# A minibinder against bacterial gamma-glutamyltransferase

A proline sits within a helix at the centre of this site on bacterial gamma-glutamyltransferase, offering its nonpolar ring to a 71-residue minibinder. Every structure and binding outcome described here comes from computation rather than measurement.

Target sequence: MVSERELISNHPTFVMRDSRPWIAIGTPGGHTIGQTVPQMIMNLVDFRMDIQAALAAPRISFVEPDILSLEASVPEAVRSDLAARGHNVRVTRAIGNAHGLTIEYDGSGKPVRFTGGADPRGQGRAAGY

Starting binder: MNERNARLAAILGAQYRARGRVAREEADADPDRVRLIVTLGDRRKTSIFTPVGDRTILEIPEAPGLRAELP

Computed backbone of the complex, before any changes:
């Protein structure tokens, strides 16, 4: 008997830090996870978002070799930058459906905090876009 | 150059630049890799995207031990 997680047909992607899991991200669709993870790292590390905010942030993906798909709430400056560099950009409704958590460890390597987030996009449900 | 990973670097670079960061995409000496170089004040962050089979390995040398295997 498979669990509900196995029924989603997807396994989580781990971001390792210090050779141990730091971020675990799963998605029912799986189709944009490889593009979502680097944006999550950027949001968490350099833009200082928490996991829920990082999951909710507007996303960009690519579905064809020369088309970049941007959610409508992606800032205009980002769209203009990509277009000025010759990218063919298209606005779309929602990219992906990721759920995740971050894991913090103490000095001995024991996990001490798990902070979770759910993608407001939902499994086929509208996100706030 | 790997076109998928070049596009990954591009979508990140635009987001960094819109937030006022200096960011540039670079070819690597290894033609299978793509680099994104971001300047954060006096510090530098390098994201290296390496295709391995049908996946991509993301590494950041300035943050040793940070690694992700991207589908």
């Amino acid at each position: 008997m498979v669990s509900e997680r196995e029924l989603i047909s997807n396994h989580p992607t781990f971001v390792m830090r210090d050779s141990r899991p730091w971020i675990a991200i799963g998605t029912p669709g799986g189709h944009t996870i490889g593009q979502t993870v680097p944006q999550m790292i950027m949001n968490l590390v350099d833009f200082r978002m928490d996991i829920q905010a990082a999951l909710a942030a507007p996303r960009i993906s690519f579905v064809e070799p020369d088309i970049l798909s941007l959610e409508a709430s992606v800032p205009e400056a980002v769209r203009s930058d990509l277009a000025a560099r010759g990218h063919n950009v298209r606005v779309t409704r929602a990219i992906g459906n990721a759920h995740g958590l971050t894991i913090e460890y103490d000095g001995s390597g024991k996990p001490v905090r798990f902070t979770g987030g759910a993608d407001p996009r939902g499994q086929g449900r509208a996100a706030g876009y | 150059m790997n076109e998928r990973n070049a596009r990954l670097a591009a979508i990140l670079g635009a987001q960094y630049r819109a937030r006022g960061r200096v960011a540039r995409e670079e070819a690597d000496a290894d033609p299978d890799r793509v680099r994104l170089i971001v300047t954060l004040g006096d510090r530098r962050k390098t994201s290296i995207f390496t295709p391995v089979g049908d996946r991509t390995i993301l590494e950041i040398p300035e943050a040793p031990g940070l690694r992700a295997e991207l589908p």

That proline is target Pro38. The binder meets it with Leu8 and Leu12 from its first helix, and Phe49, Leu58 and Leu70 from its strands. The binder helix also reaches target Phe62 and Asp46, while the last strand pairs with the backbone of target Met16. Each mutant is built on the running best, initially the starting design.

## The helix and the last strand

The first mutant, Leu12 to Ile with Leu66 to Gln, is predicted to leave the stability of the complex about unchanged. Binder Ile12 keeps target Pro38 and Gln39 but loses Met42. In the loop before the last strand, Gln66 only grazes the surface where leucine lay against target Val15 and Trp22, so these nonpolar contacts seem dispensable here.

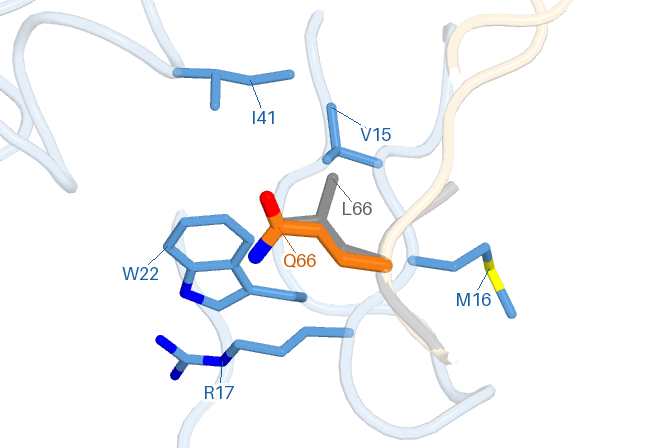
Leu66 to Gln, with the old side chain gray, the new one orange, and target Val15, Met16, Arg17, Trp22 and Ile41 blue. Here and below, any dashes link polar atoms that lie close in one sampled model; only those that persist from model to model count as bonds in the text.

Glu69 to Arg gives neither a better nor a poorer predicted binder. Both side chains merely brush target Thr13 and Phe14 from the last strand, which probably explains why reversing the charge matters so little.

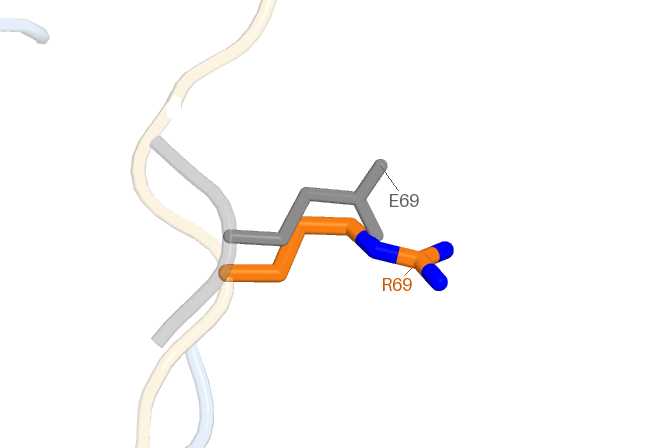
Glu69 to Arg, with no target residue near enough to draw.

Together, Ala18 to Lys and Arg67 to Gly are predicted to destabilize the complex severely. Binder Lys18, on the helix, keeps target Val78 and adds Pro75, but Gly67 loses the backbone hydrogen bond to target Met16, and the binder shifts. Flexible glycine may loosen the strand, though the bulkier lysine could also be responsible.

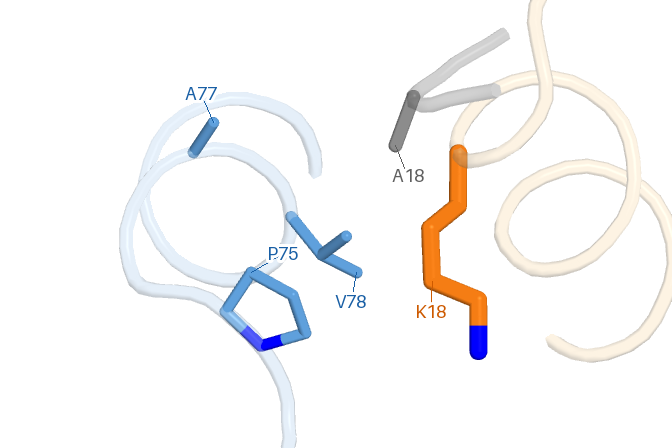
Ala18 to Lys beside target Pro75, Ala77 and Val78.

With Leu12 to Val and Lys45 to Met, predicted binding stays about level. The short valine retains target Pro38 but no longer reaches Gln39 or Met42. Methionine, on the third strand, gives up the salt bridge to target Asp46, apparently at little cost.

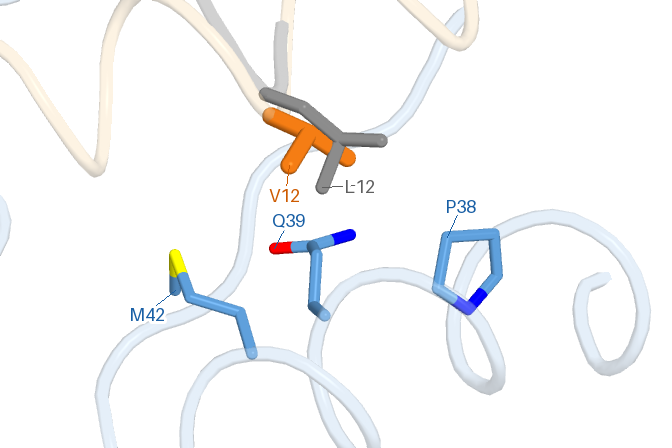
Leu12 to Val with target Pro38, Gln39 and Met42.

Leu8 to Met plus Gly65 to Ala makes a comparable predicted binder. Methionine, similarly nonpolar, covers target Gln35, Pro38 and Phe62 just as leucine does. In the binder loop, Ala65 preserves the backbone hydrogen bond to target Asp18 and adds packing there and on Arg17, without evident benefit.

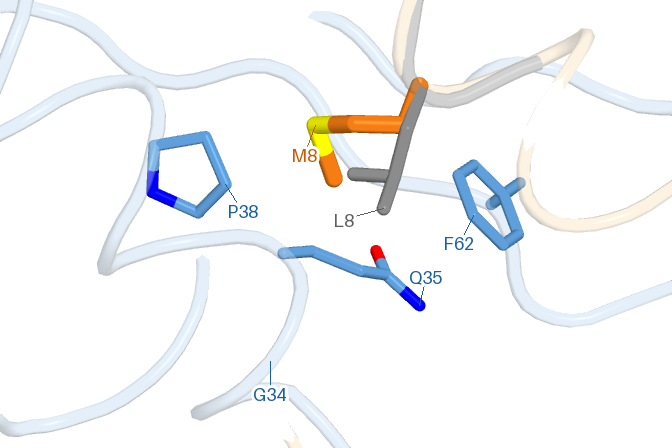
Leu8 to Met among target Gly34, Gln35, Pro38 and Phe62.

Changing Arg7 to Tyr and Leu12 to Ile is predicted neither to stabilize nor to destabilize the complex appreciably. Binder Tyr7 stays against target Phe62 and Leu68, trading a hydrogen bond to the Pro65 backbone for contact with His87. Its ring may compensate for the lost bond. Binder Ile12 again falls short of target Met42.

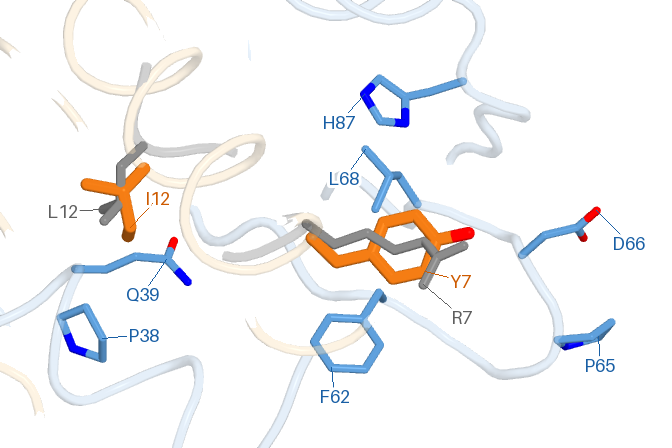
Arg7 to Tyr and Leu12 to Ile, with target Pro38, Gln39, Phe62, Pro65, Leu68 and His87.

## The sheet face and its borders

Ser47 to Phe yields a better predicted binder and becomes the running best. Serine, on the third strand, has no lasting contact with the target, whereas phenylalanine just reaches target Ile41. The ring may extend the sheet's nonpolar face or firm up the binder itself, but so light a contact does not fully explain the gain.

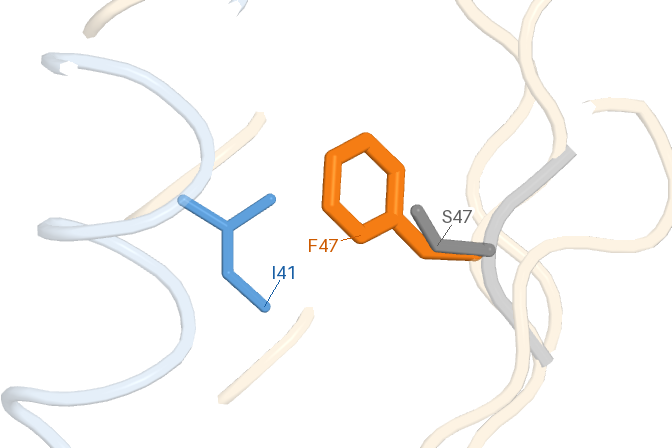
Ser47 to Phe near target Ile41.

On this background, Leu40 to Arg with Leu66 to Trp leaves predicted stability much the same. Arginine, on the second strand, drops leucine's contact with target Asp46. Binder Leu66 rests only on target Val15 in the running best, and tryptophan spreads to target Arg17 and Ile41 as well. The effects may cancel, or both may be small.

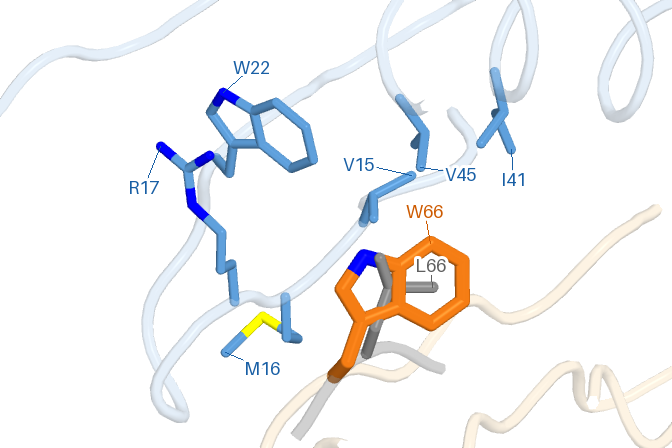
Leu66 to Trp with target Val15, Arg17, Trp22 and Ile41.

The mutant carrying Arg17 to Lys and Leu58 to Phe is an equivalent predicted binder. Lysine conserves the helix's salt bridge to target Asp81, still near the like charge of target Arg85. On the fourth strand, phenylalanine holds target Pro38 and adds Ile41, but binder Phe49 comes off the proline, perhaps offsetting that addition.

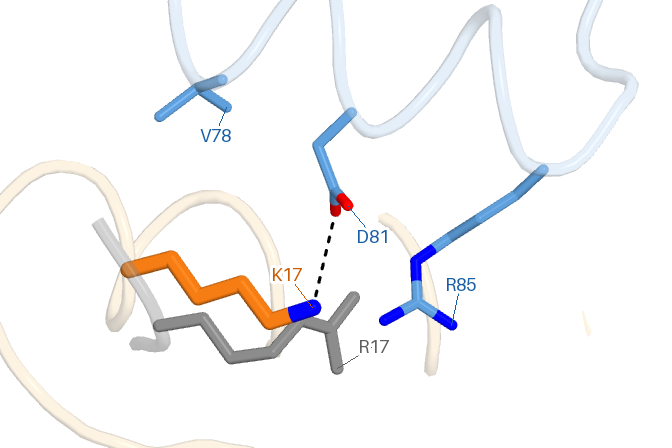
Binder Arg17 to Lys beside target Val78, Asp81 and Arg85.

Leu70 to Ile and Pro71 to Ile, at the binder's C terminus, are predicted to destabilize the complex. Binder Ile70 keeps target Pro38 but exchanges Val37 for Gly34, while binder Ile71 loses proline's packing against target Ile33. Both replacements are nonpolar, which suggests that shape matters here, although neither is tested alone.

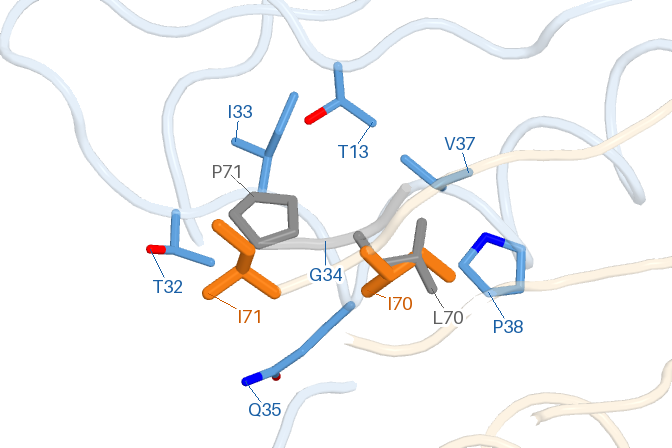
Leu70 to Ile and Pro71 to Ile, with target Ile33, Gly34, Val37 and Pro38.

Asn5 to Val and Lys45 to Arg are predicted to stabilize the complex, and both join binder Phe47 in the running best. Position 5 has no steady target contact before or after, and arginine keeps the salt bridge to target Asp46. Along the helix, binder Ile11 gains target Gln39 and Ser61, while binder Arg4 and Leu8 leave target Phe62. Arginine may offer better bridging geometry, or valine may alter how the helix sits, but their contributions cannot be separated.

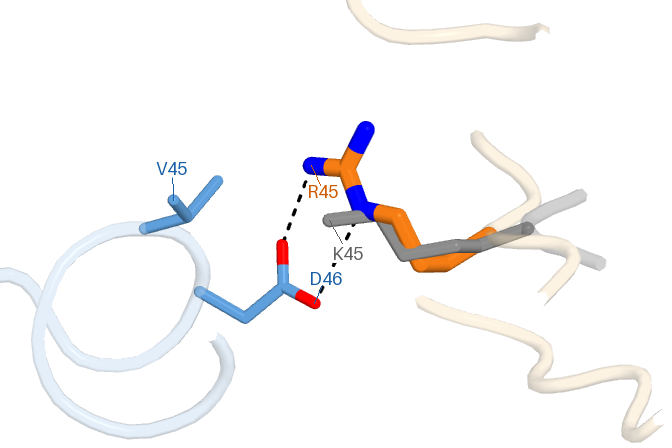
Lys45 to Arg next to target Val45 and Asp46.

## Around the target's central helix

Combining Arg21 to Glu with Leu58 to Asp produces a far poorer predicted binder. Loop residue 21 lies against target Phe47 either way, but binder Asp58 loses leucine's hold on target Pro38. Binder Phe49 also leaves the proline, and the binder moves. The likelier cause is the carboxylate at 58, since a charge is costly to bury among nonpolar groups.

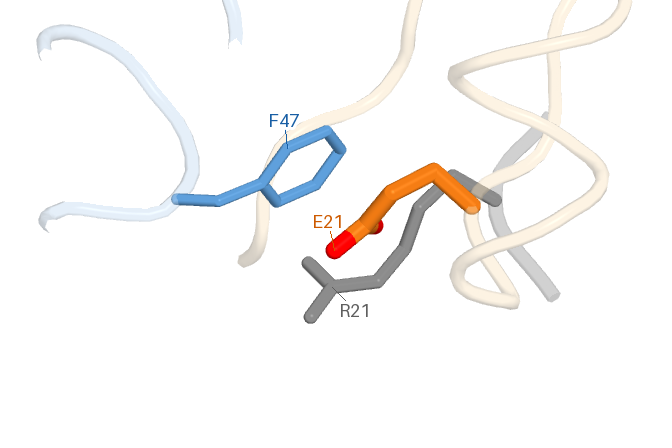
Arg21 to Glu beside target Phe47.

Leu12 to Asp with Gly65 to Trp is predicted to destabilize the complex greatly. Aspartate abandons target Pro38, Gln39 and Met42, and the binder settles differently, with tryptophan against target Arg17 and bonded through its backbone to target Asp18. Since isoleucine and valine are tolerated at 12, charge is a more plausible problem than size, though the bulky tryptophan may contribute.

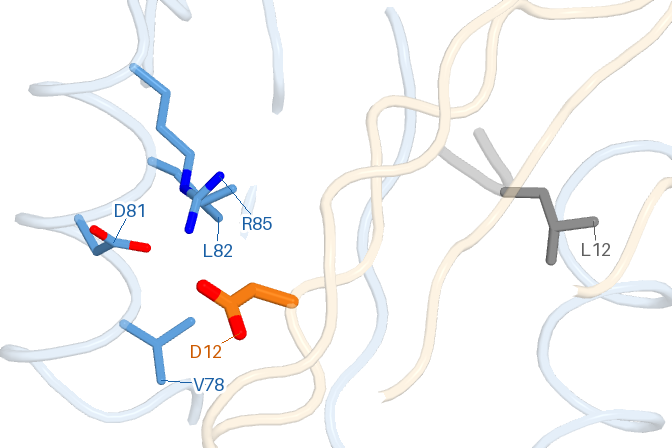
Leu12 to Asp, with the old binder overlaid on the new pose and target Val78, Asp81, Leu82 and Arg85 drawn.

Predicted binding hardly moves with Ala14 to Ile and Gln15 to Asn. Isoleucine extends the helix's contact from target Leu82 to Ile60 and Leu68. Asparagine keeps the hydrogen bonds to target Gln39 and the Pro58 backbone and adds one to Tyr129. Binder Arg17, however, loses its salt bridge to target Asp81, which may balance the gains.

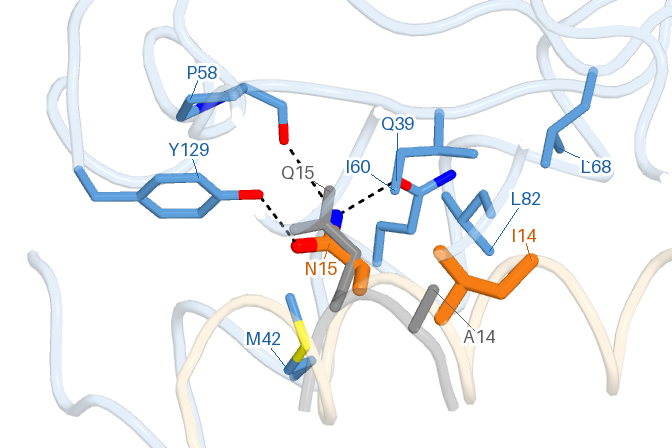
Ala14 to Ile and Gln15 to Asn among target Gln39, Pro58, Ile60, Leu68, Leu82 and Tyr129.

## The strands and the rim

Arg7 to Lys together with Leu70 to Ala makes a much poorer predicted binder. Lysine stays on target Phe62 and moves the salt bridge from target Glu64 to Asp66, losing the bond to the Pro65 backbone. Alanine no longer covers target Val37 and Pro38. Given that position 7 accepts tyrosine, the missing leucine is the stronger suspect.

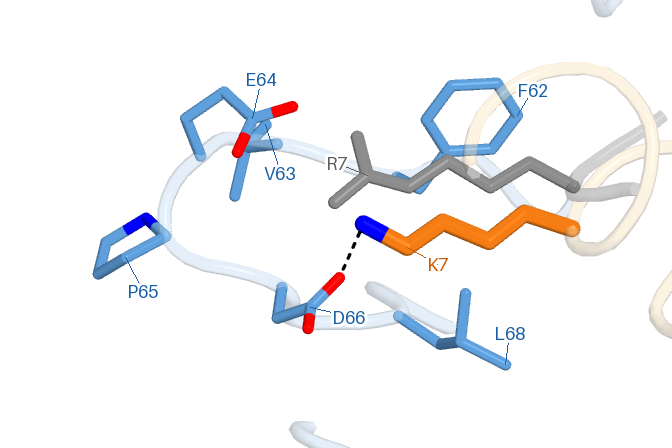
Arg7 to Lys with target Phe62, Glu64, Pro65, Asp66 and Leu68.

For Phe49 to Lys with Leu66 to Ala, the prediction is a strongly destabilized complex. Lysine gives up target Pro38 and only skims Gly34, while alanine loses the contacts that leucine now makes with target Arg17 and Trp22. Position 66 accepts both glutamine and tryptophan, so swapping the ring at 49 for a charge probably matters more, though alanine could simply be too small.

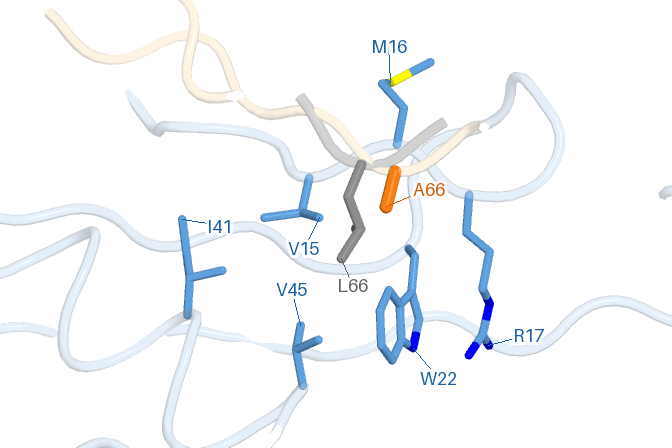
Leu66 to Ala near target Val15, Met16, Arg17 and Trp22.

Pro51 to Lys is about as good a predicted binder as the running best, which stays unchanged. Neither residue engages the target from this spot on the third strand, consistent with the lack of effect.

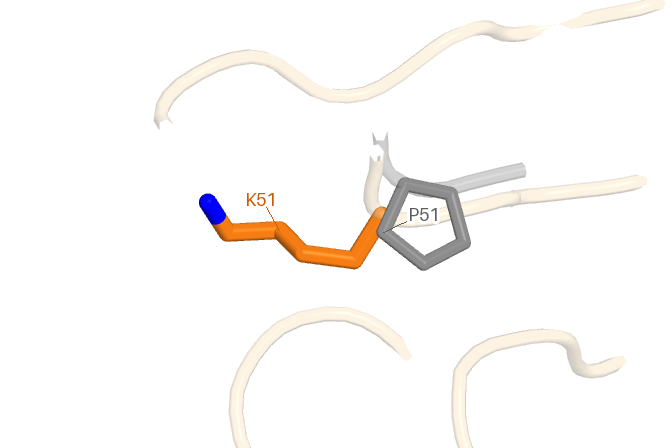
Pro51 to Lys, with no target residue within drawing range.

## The whole interface

The best design overall carries Asn5 to Val, Lys45 to Arg and Ser47 to Phe. It is a better predicted binder than the start, and its interface is modelled with confidence.

Final binder: MNERVARLAAILGAQYRARGRVAREEADADPDRVRLIVTLGDRRRTFIFTPVGDRTILEIPEAPGLRAELP

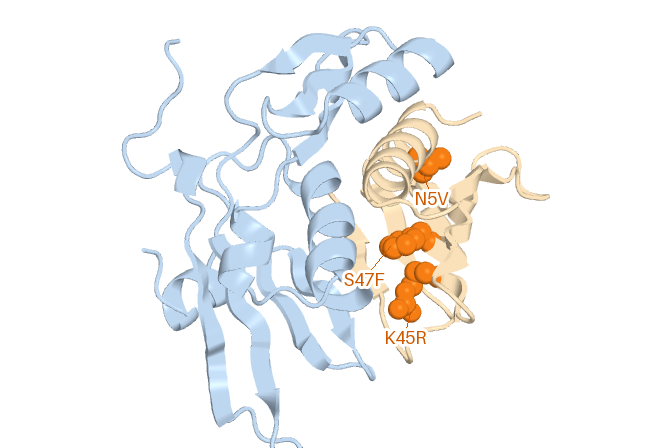
The final complex, with the target pale blue, the binder pale orange and the side chains that differ from the start as orange spheres.

The predictions favor nonpolar cover over target Pro38 and its neighbours, supplied by binder positions 12, 49, 58 and 70. Position 12 accepts leucine, isoleucine or valine, and 58 accepts leucine or phenylalanine. Binder Phe49 and the Leu70–Pro71 ending are best retained. Phenylalanine at binder 47 is the only replacement shown to improve predicted binding by itself, while Val5 and Arg45 are favored as a pair.

Around this core, the modelled binder lays Arg7 and Ile11 against target Phe62, directs an amide at 15 to target Gln39, and meets target Asp46 with Tyr16 and Arg45. The backbone at 67 pairs with target Met16. Extra contacts at binder 14, 65 or 66 bring no clear predicted gain. The predictions argue against charge at 12, 49 or 58, a shortened side chain at 70, and glycine in the pairing strand, although each warning is inferred from a mutant with two replacements.